Nanobody swaps against a gamma carbonic anhydrase family protein

The target is a gamma carbonic anhydrase family protein from Aquirhabdus.

Target sequence: MLYCFEEYCPTTTVDSAETAWEGWVADSAAVIGQVRLGQSVSVWFGAVIRGDNALIEIGDFSNIQENSVLHTDAGITLSIGQYVTVGHQVTLHGCQIGDNSLIGINAVILNHAVIGKNCIIGANALIPERMVIPDNSIVMGSPGKIVKPASEAVEAMIRMSALHYAEHCKRFKTGLRIHTFE

Starting nanobody, numbered sequentially along the chain: QVQLQESGGGLVQAGGSLKLSCTASGLTIEYWLMGWFRQIARKKREFVASIEALSGKTNYLDSVKGRFIISRDDAKNTLYLQMNSLKPEDTAVYYCAAAFLSSYPRRASEYHYWGQGTQVTVSS

The predicted pose of the binder on its target:
């Protein structure tokens, strides 16, 4: 569901009458207020994106998977680059995530943290406030530590993930229907 | 283009062992969630084992835990399933599968790439 809050409604970055927005927001997801969705962005079941304090922006071909929570504080833009995969049950709060990065299941990234381009944040990792992760980093643990550089194979895997979800959500947009037993 | 190719299936007596292999091309298995699934005739594919990207953390179906060992050789880009103490109920087609590391390991629907399968038959 898309919700306006006061004068703020979610928007897309598509501004051409000839180009349709090709993203998708699951009915059980909540996208609220000052949220900017890039082209081919998908927001999956149970995810909550609450733009009530400051802007939340999500770049083209990014996916926000099941039960993830995106929120921020006044004065802090939460920004997600292009081709980003945000795994299941991720908490993002007031952070920046560079292009072509992947946030593993159940990871937590806090205010003013900066994740570079082509990074992996491992499952269950905690990125504390203000921590800066350089481009091409693989981070694991709670608290997060850089364990190795990300290779071209990592970059390729993340790109494949982003493109997969951008295409896969089209099947849900047209093929999903309510079912009842009996 | 991603290809997963299983090998090592066959006929074995109950109590015996087999080692399955899955060679990958078009992806680097170190950075993927890799899994083995099996399908008994006319049933849904059943999770058998998985190995997580990077960490190598493993998960097993309860009924195979202690008997089966999943492993990978990153240098050969090959996934393995060592199957010990085989039982007739282990008879199935075994599939190698790959998923993005943001996926739940036990759900077949989370896996994006699949091999063609290899038959394992355990005689009593």
């Amino acid at each position: 569901m898309l919700y306006c809050f006061e004068e703020y409604c979610p928007t897309t970055t598509v501004d051409s009458a000839e180009t349709a927005w090709e993203g998708w927001v699951a009915d059980s997801a909540a996208v609220i207020g000052q949220v900017r969705l890039g082209q081919s962005v998908s927001v999956w079941f149970g995810a909550v994106i609450r733009g009530d304090n400051a802007l939340i922006e999500i770049g083209d071909f990014s996916n926000i998977q099941e039960n993830s929570v995106l929120h921020t504080d006044a004065g802090i833009t939460l920004s997600i680059g292009q081709y980003v995969t945000v795994g299941h049950q991720v908490t993002l709060h007031g952070c920046q995530i560079g292009d072509n990065s992947l946030i593993g299941i159940n990871a937590v990234i806090l205010n003013h943290a900066v994740i570079g381009k082509n990074c992996i944040i491992g499952a269950n990792a905690l990125i504390p406030e203000r921590m800066v992760i350089p481009d091409n980093s693989i981070v694991m643990g709670s608290p997060g530590k850089i364990v190795k550089p990300a290779s071209e194979a990592v970059e390729a895997m993340i790109r494949m993930s982003a493109l997969h979800y951008a295409e896969h959500c089209k099947r849900f947009k047209t093929g999903l229907r309510i079912h009842t037993f009996e | 283009q991603v290809q997963l190719q299983e090998s090592g299936g066959g006929l074995v007596q109950a109590g015996g062992s087999l080692k399955l292999s899955c060679t990958a091309s078009g992806l680097t298995i170190e950075y993927w969630l890799m899994g083995w699934f099996r399908q008994i005739a006319r049933k849904k594919r059943e999770f058998v084992a998985s190995i997580e990207a990077l960490s190598g953390k493993t998960n097993y179906l309860d009924s195979v835990k202690g008997r089966f060992i999943i492993s990978r050789d990153d240098a050969k880009n090959t996934l393995y399933l060592q199957m010990n103490s085989l039982k007739p109920e282990d008879t199935a087609v075994y599939y190698c599968a790959a998923a993005f590391l943001s996926s739940y390991p036990r759900r077949a629907s989370e896996y994006h790439y699949w091999g063609q399968g290899t038959q394992v038959t355990v005689s009593s």

All structures and effects on binding come from a computer model's assessment of the interface, and none is measured.

Round 1. Nanobody F100, in CDR3, lies against the target's helical residues M157, M160, S161 and H164. What does F100H do?

Result: Predicted affinity is far lower, and the starting design remains the parent sequence, on which the next swap is made. The model cannot place the variant reliably. Histidine is smaller and more polar than phenylalanine, so it probably suits the greasy methionine surface poorly.

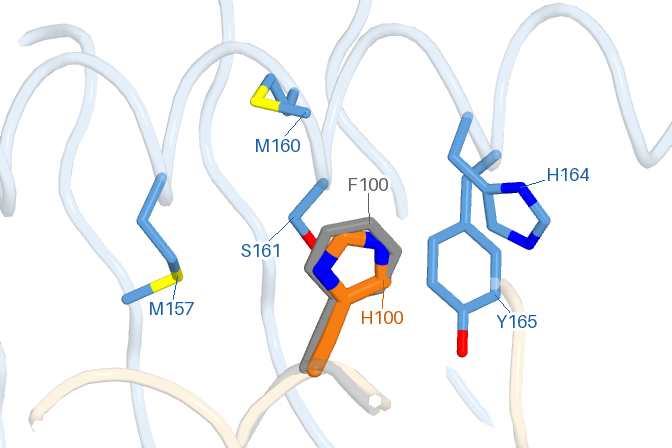
F100H, with the old side chain in gray, the new one in orange, and target M157, M160, S161 and H164 in blue. Dashes in these pictures mark polar contacts in a single prediction; the text goes by what most predictions agree on, which may be fewer bonds.

Round 2. Nanobody L54, in CDR2, touches target I120 and I138, while F100 covers the helical patch around M160. How does L54P+F100R fare?

Result: The pair gives much lower predicted affinity and no dependable binding geometry, so it is dropped. Proline may distort CDR2, and arginine would bring charge to a largely nonpolar patch, but their effects cannot be separated.

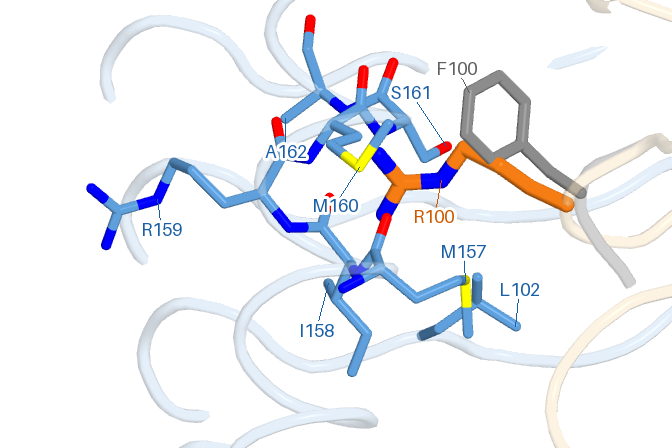
F100R laid onto the parent's pose, near target L102, M157, M160 and S161.

Round 3. In CDR3, nanobody L101 meets target L102, I120 and M157. What happens with L101I?

Result: Predicted affinity is essentially unchanged, and the parent sequence keeps leucine. Isoleucine reaches the same target residues, suggesting that this hydrophobic spot tolerates different branching in a side chain of equal size.

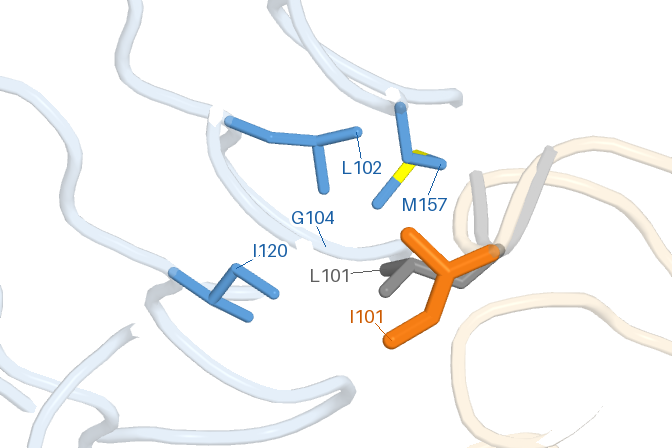
L101I beside target L102, I120 and M157.

Round 4. Nanobody E30, in CDR1, forms a salt bridge with target K148, and S102, in CDR3, hydrogen-bonds to target Q65. What follows from E30R+S102N?

Result: Predicted affinity falls far lower, and neither swap is kept. The modelled complex is too uncertain to read contacts from. Arginine may repel K148 and asparagine may crowd the space near Q65, though either swap alone could be responsible.

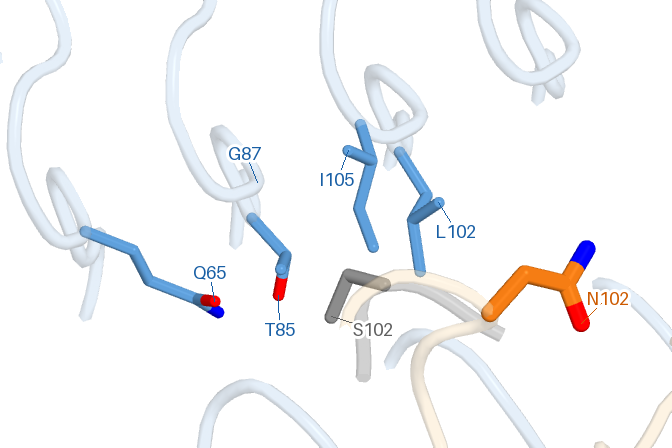
S102N laid onto the parent's pose, among target Q65, T85, G87, L102 and I105.

Round 5. Nanobody F100 and L101 flank target M157, with F100 extending to H164 and L101 to L102 and I120. What is the effect of F100H+L101F?

Result: This variant has far lower predicted affinity and no trustworthy placement, leaving the parent sequence as it is. F100H alone causes a large drop in round 1, and a phenyl ring next door does not rescue it. The effect of L101F by itself is unknown.

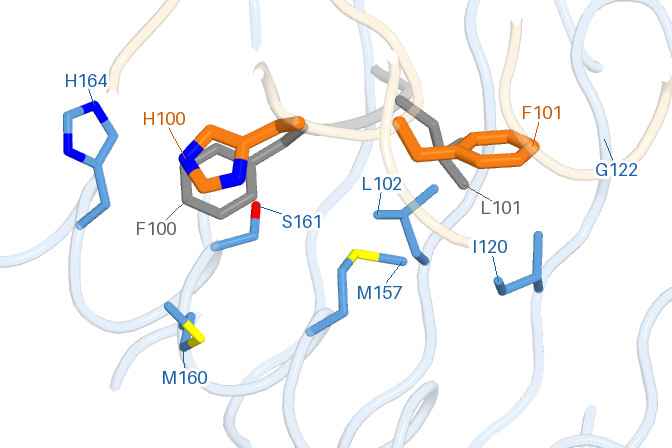
F100H+L101F with target L102, I120, M157, M160 and H164.

Round 6. The ring of nanobody F100 rests on target M157, M160, S161 and H164. How does F100L compare?

Result: Predicted affinity is much lower, so phenylalanine stays. The model finds no convincing arrangement for the complex. Since leucine is also nonpolar, hydrophobicity alone seems insufficient here, and the helix probably needs the reach and flat face of the phenyl ring.

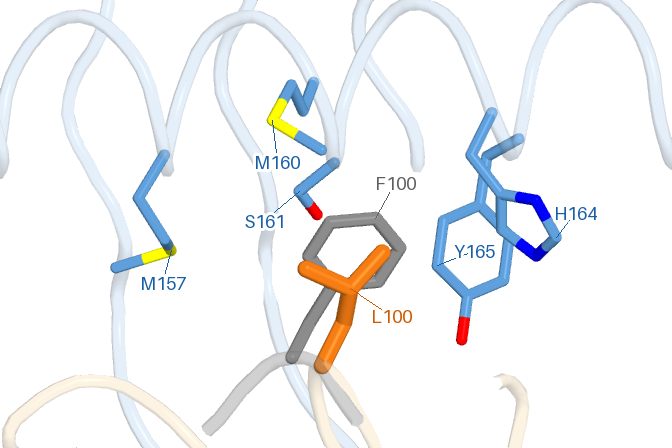
F100L facing target M157, M160, S161 and H164.

Round 7. Nanobody L54 sits against target I120, in a loop, and I138, in a strand. What does L54F bring?

Result: The swap leaves predicted affinity far lower and is discarded. No reliable contacts can be assigned. A plausible reading is that a larger, rigid ring cannot fit against the isoleucines as leucine does.

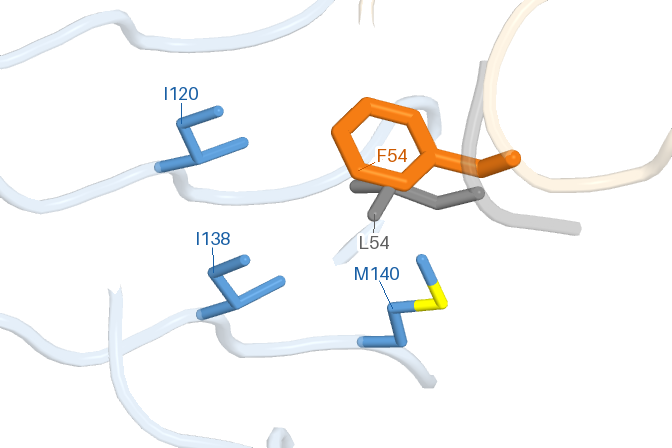
L54F next to target I120, I138 and M140.

Round 8. In CDR1, nanobody W32 leans on target M157 and M160. What happens with W32Y?

Result: Predicted affinity holds about level, and the parent sequence retains tryptophan. Tyrosine still touches M157 but no longer reaches M160. That contact may be dispensable because nanobody F100 and Y113 also cover M160.

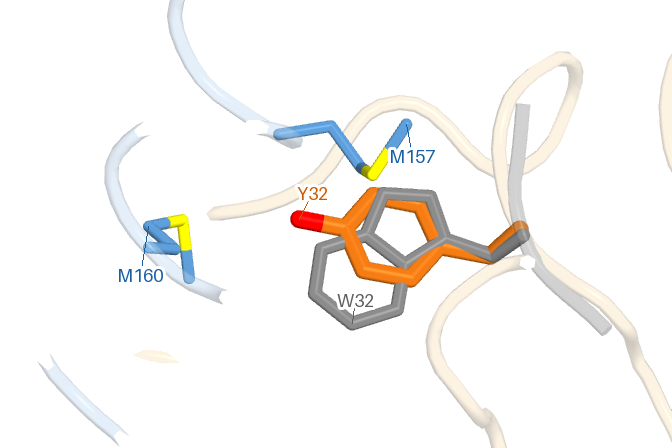
W32Y alongside target M157 and M160.

Round 9. Nanobody Y31, in CDR1, contacts the target's helical A153 and V154. What does removing its hydroxyl through Y31F do?

Result: Predicted affinity is lower, and the swap is set aside. Phenylalanine touches the same residues, so the contacts do not explain the loss. Perhaps a large ring in this spot is partly exposed to water and benefits from a polar tip.

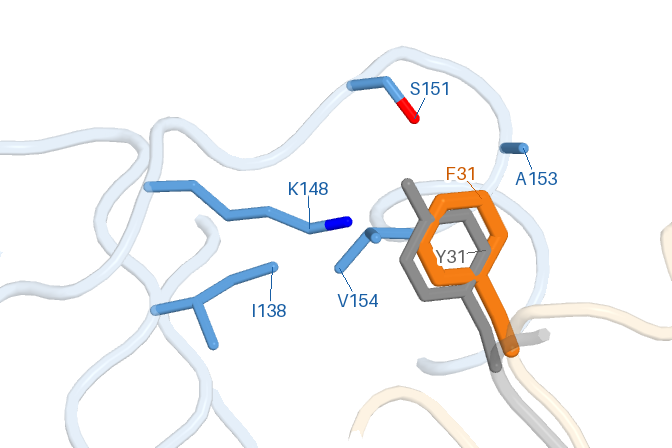
Y31F near target K148, S151, A153 and V154.

Round 10. In CDR3, nanobody S102 hydrogen-bonds to target Q65, while H112 both rests against and hydrogen-bonds to target H164. How does S102A+H112V fare?

Result: Predicted affinity is higher, and this variant becomes the parent sequence. Both hydrogen bonds disappear. Nanobody A102 now nestles against target L102, and V112 stays in contact with H164. Polar groups must shed water to pair at an interface, so small nonpolar side chains may be the better bargain here. Neither swap can be credited alone.

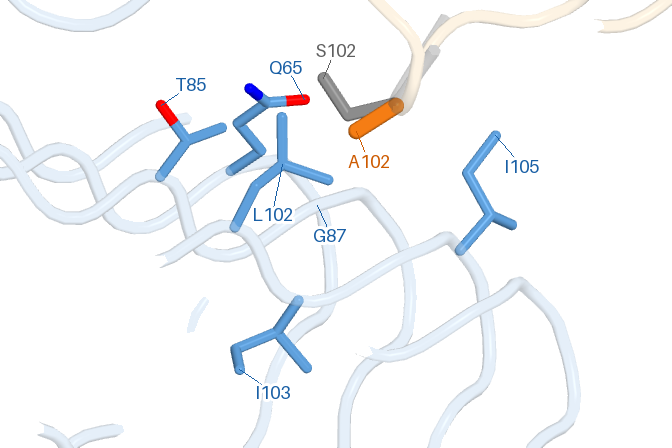
S102A among target Q65, T85, G87, L102 and I105.

Round 11. Nanobody F100 still spans target M157, M160, S161 and H164. What comes of adding a hydroxyl with F100Y?

Result: Tyrosine gives lower predicted affinity and is not carried forward. It keeps the ring's contacts and adds a hydrogen bond to the backbone of target M160. That bond may not repay the cost of burying the hydroxyl or shifting the ring to accommodate it.

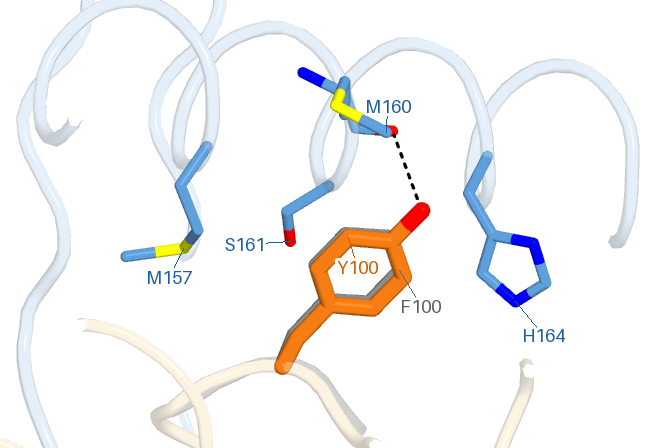
F100Y against target M157, M160, S161 and H164.

Round 12. Nanobody A53, in CDR2, makes no consistent contact with the target. What does A53G do?

Result: Predicted affinity moves higher, and G53 joins A102 and V112 in the parent sequence. Glycine has no lasting target contact either, but nanobody L101 shifts, leaving target L102 and I120 and settling back against M157. The contacts offer no clear explanation. Glycine permits backbone angles that alanine disfavors, which may let the loops seat differently.

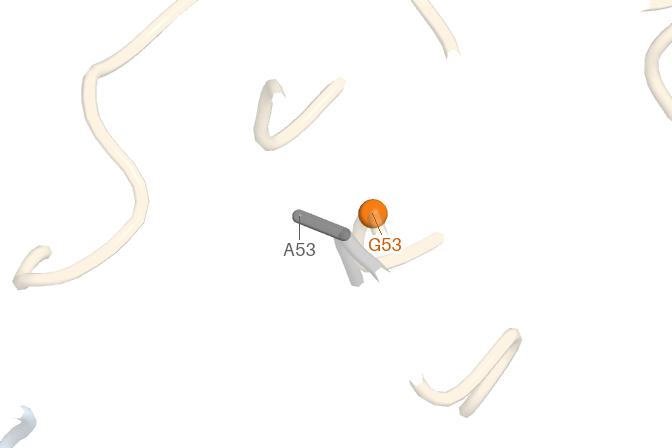
A53G, with no target residue close enough to be drawn.

Round 13. The ring of nanobody Y31 lies on target A153 and V154. How does Y31V compare?

Result: With valine, predicted affinity is higher, so the parent sequence takes on V31. It keeps the contacts with A153 and V154. Elsewhere, nanobody L54 trades target I120 for V154, and E30 loses its salt bridge to target K148. Since phenylalanine fares worse than tyrosine in round 9, the gain probably comes from compactness more than from losing the hydroxyl, perhaps by making room for L54 to approach the helix.

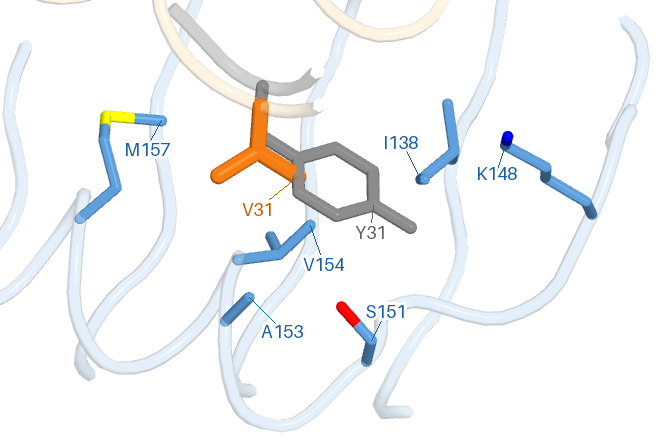
Y31V near target I138, K148, A153, V154 and M157.

Round 14. Nanobody L101 now touches target M157, and V112 touches target H164. What is the effect of L101P+V112H?

Result: Predicted affinity ends up far lower, and the parent sequence stands. P101 still meets M157, and H112 lies against H164 with its hydrogen bond restored. However, nanobody L54 loses target V154, and A102 loses target L102. Proline may bend CDR3 and disturb how the nanobody sits, although the return of histidine could also contribute.

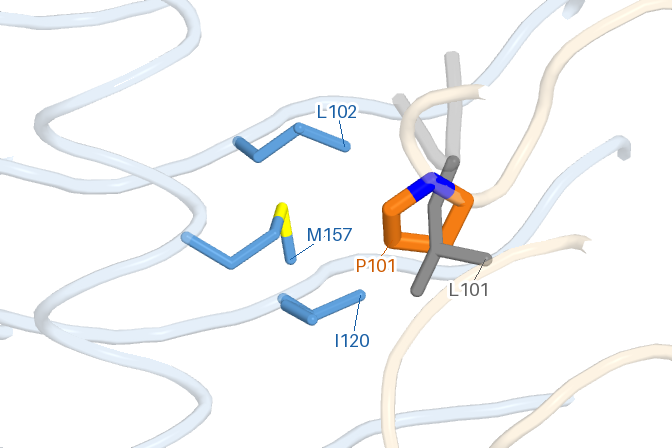
L101P beside target L102, I120 and M157.

Round 15. Nanobody S103, in CDR3, only grazes target I105. What happens with S103N?

Result: Predicted affinity is lower, so serine is retained. Asparagine brushes target I105 and Y165, contacts too faint to explain the change. A larger polar group may be paying to shed water without finding a hydrogen-bond partner.

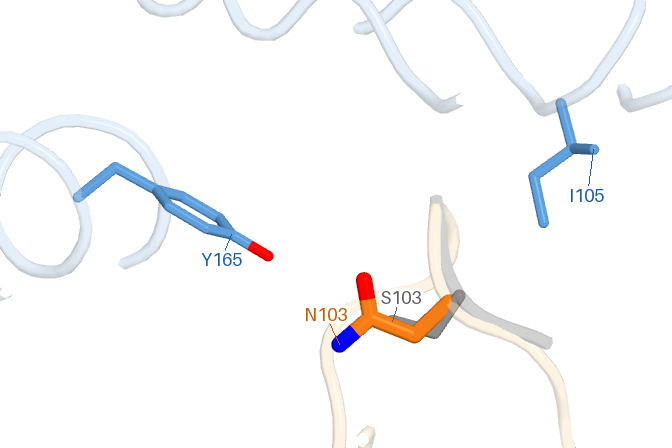
S103N with target I105 and Y165.

The best design overall is the parent sequence from round 13, carrying Y31V+A53G+S102A+H112V. Its predicted affinity is far higher than that of the starting nanobody, and its interface is modelled with confidence.

Final sequence: QVQLQESGGGLVQAGGSLKLSCTASGLTIEVWLMGWFRQIARKKREFVASIEGLSGKTNYLDSVKGRFIISRDDAKNTLYLQMNSLKPEDTAVYYCAAAFLASYPRRASEYVYWGQGTQVTVSS

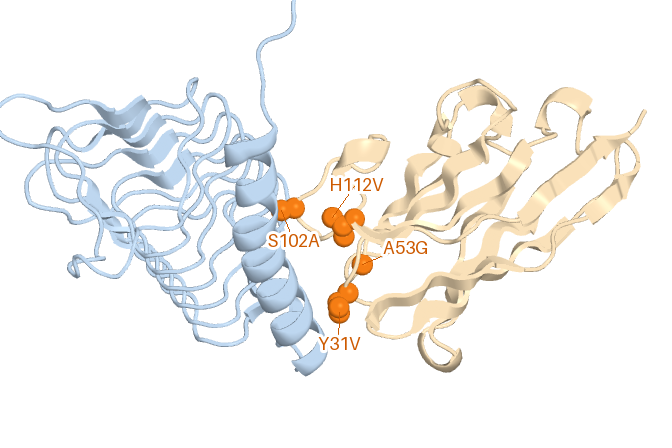
The whole final complex, with the target in pale blue, the nanobody in pale orange and the side chains changed by Y31V+A53G+S102A+H112V as orange spheres.

The predictions favor a binder that covers the target's helical surface from A153 to H164 with closely fitting, mostly nonpolar side chains. At its center, nanobody position 100 calls for phenylalanine, which outperforms histidine, leucine and tyrosine. Nearby, position 32 accepts tryptophan or tyrosine, and 101 accepts leucine or isoleucine, at least in the starting design. Compact valine is preferred at 31, glycine at 53, and leucine over phenylalanine at 54, facing target I138 and V154. Alanine at 102 and valine at 112 are favored as a pair, and serine over asparagine at 103.

The modelled interface also includes nanobody Y104 against target H88 and I105 with a hydrogen bond to Q89, and nanobody E110 hydrogen-bonded to H88. Nanobody T28, S55 and Y113 touch target A153, M140 and M160, respectively. These positions are never varied, so their preferences remain open.

The predictions argue against replacing F100, adding bulk at 54 or 103, and the tested combinations that put proline at 54 or 101 or join E30R with S102N. At the positions explored, they appear to reward shape and nonpolar fit more than an added hydrogen bond or a preserved salt bridge.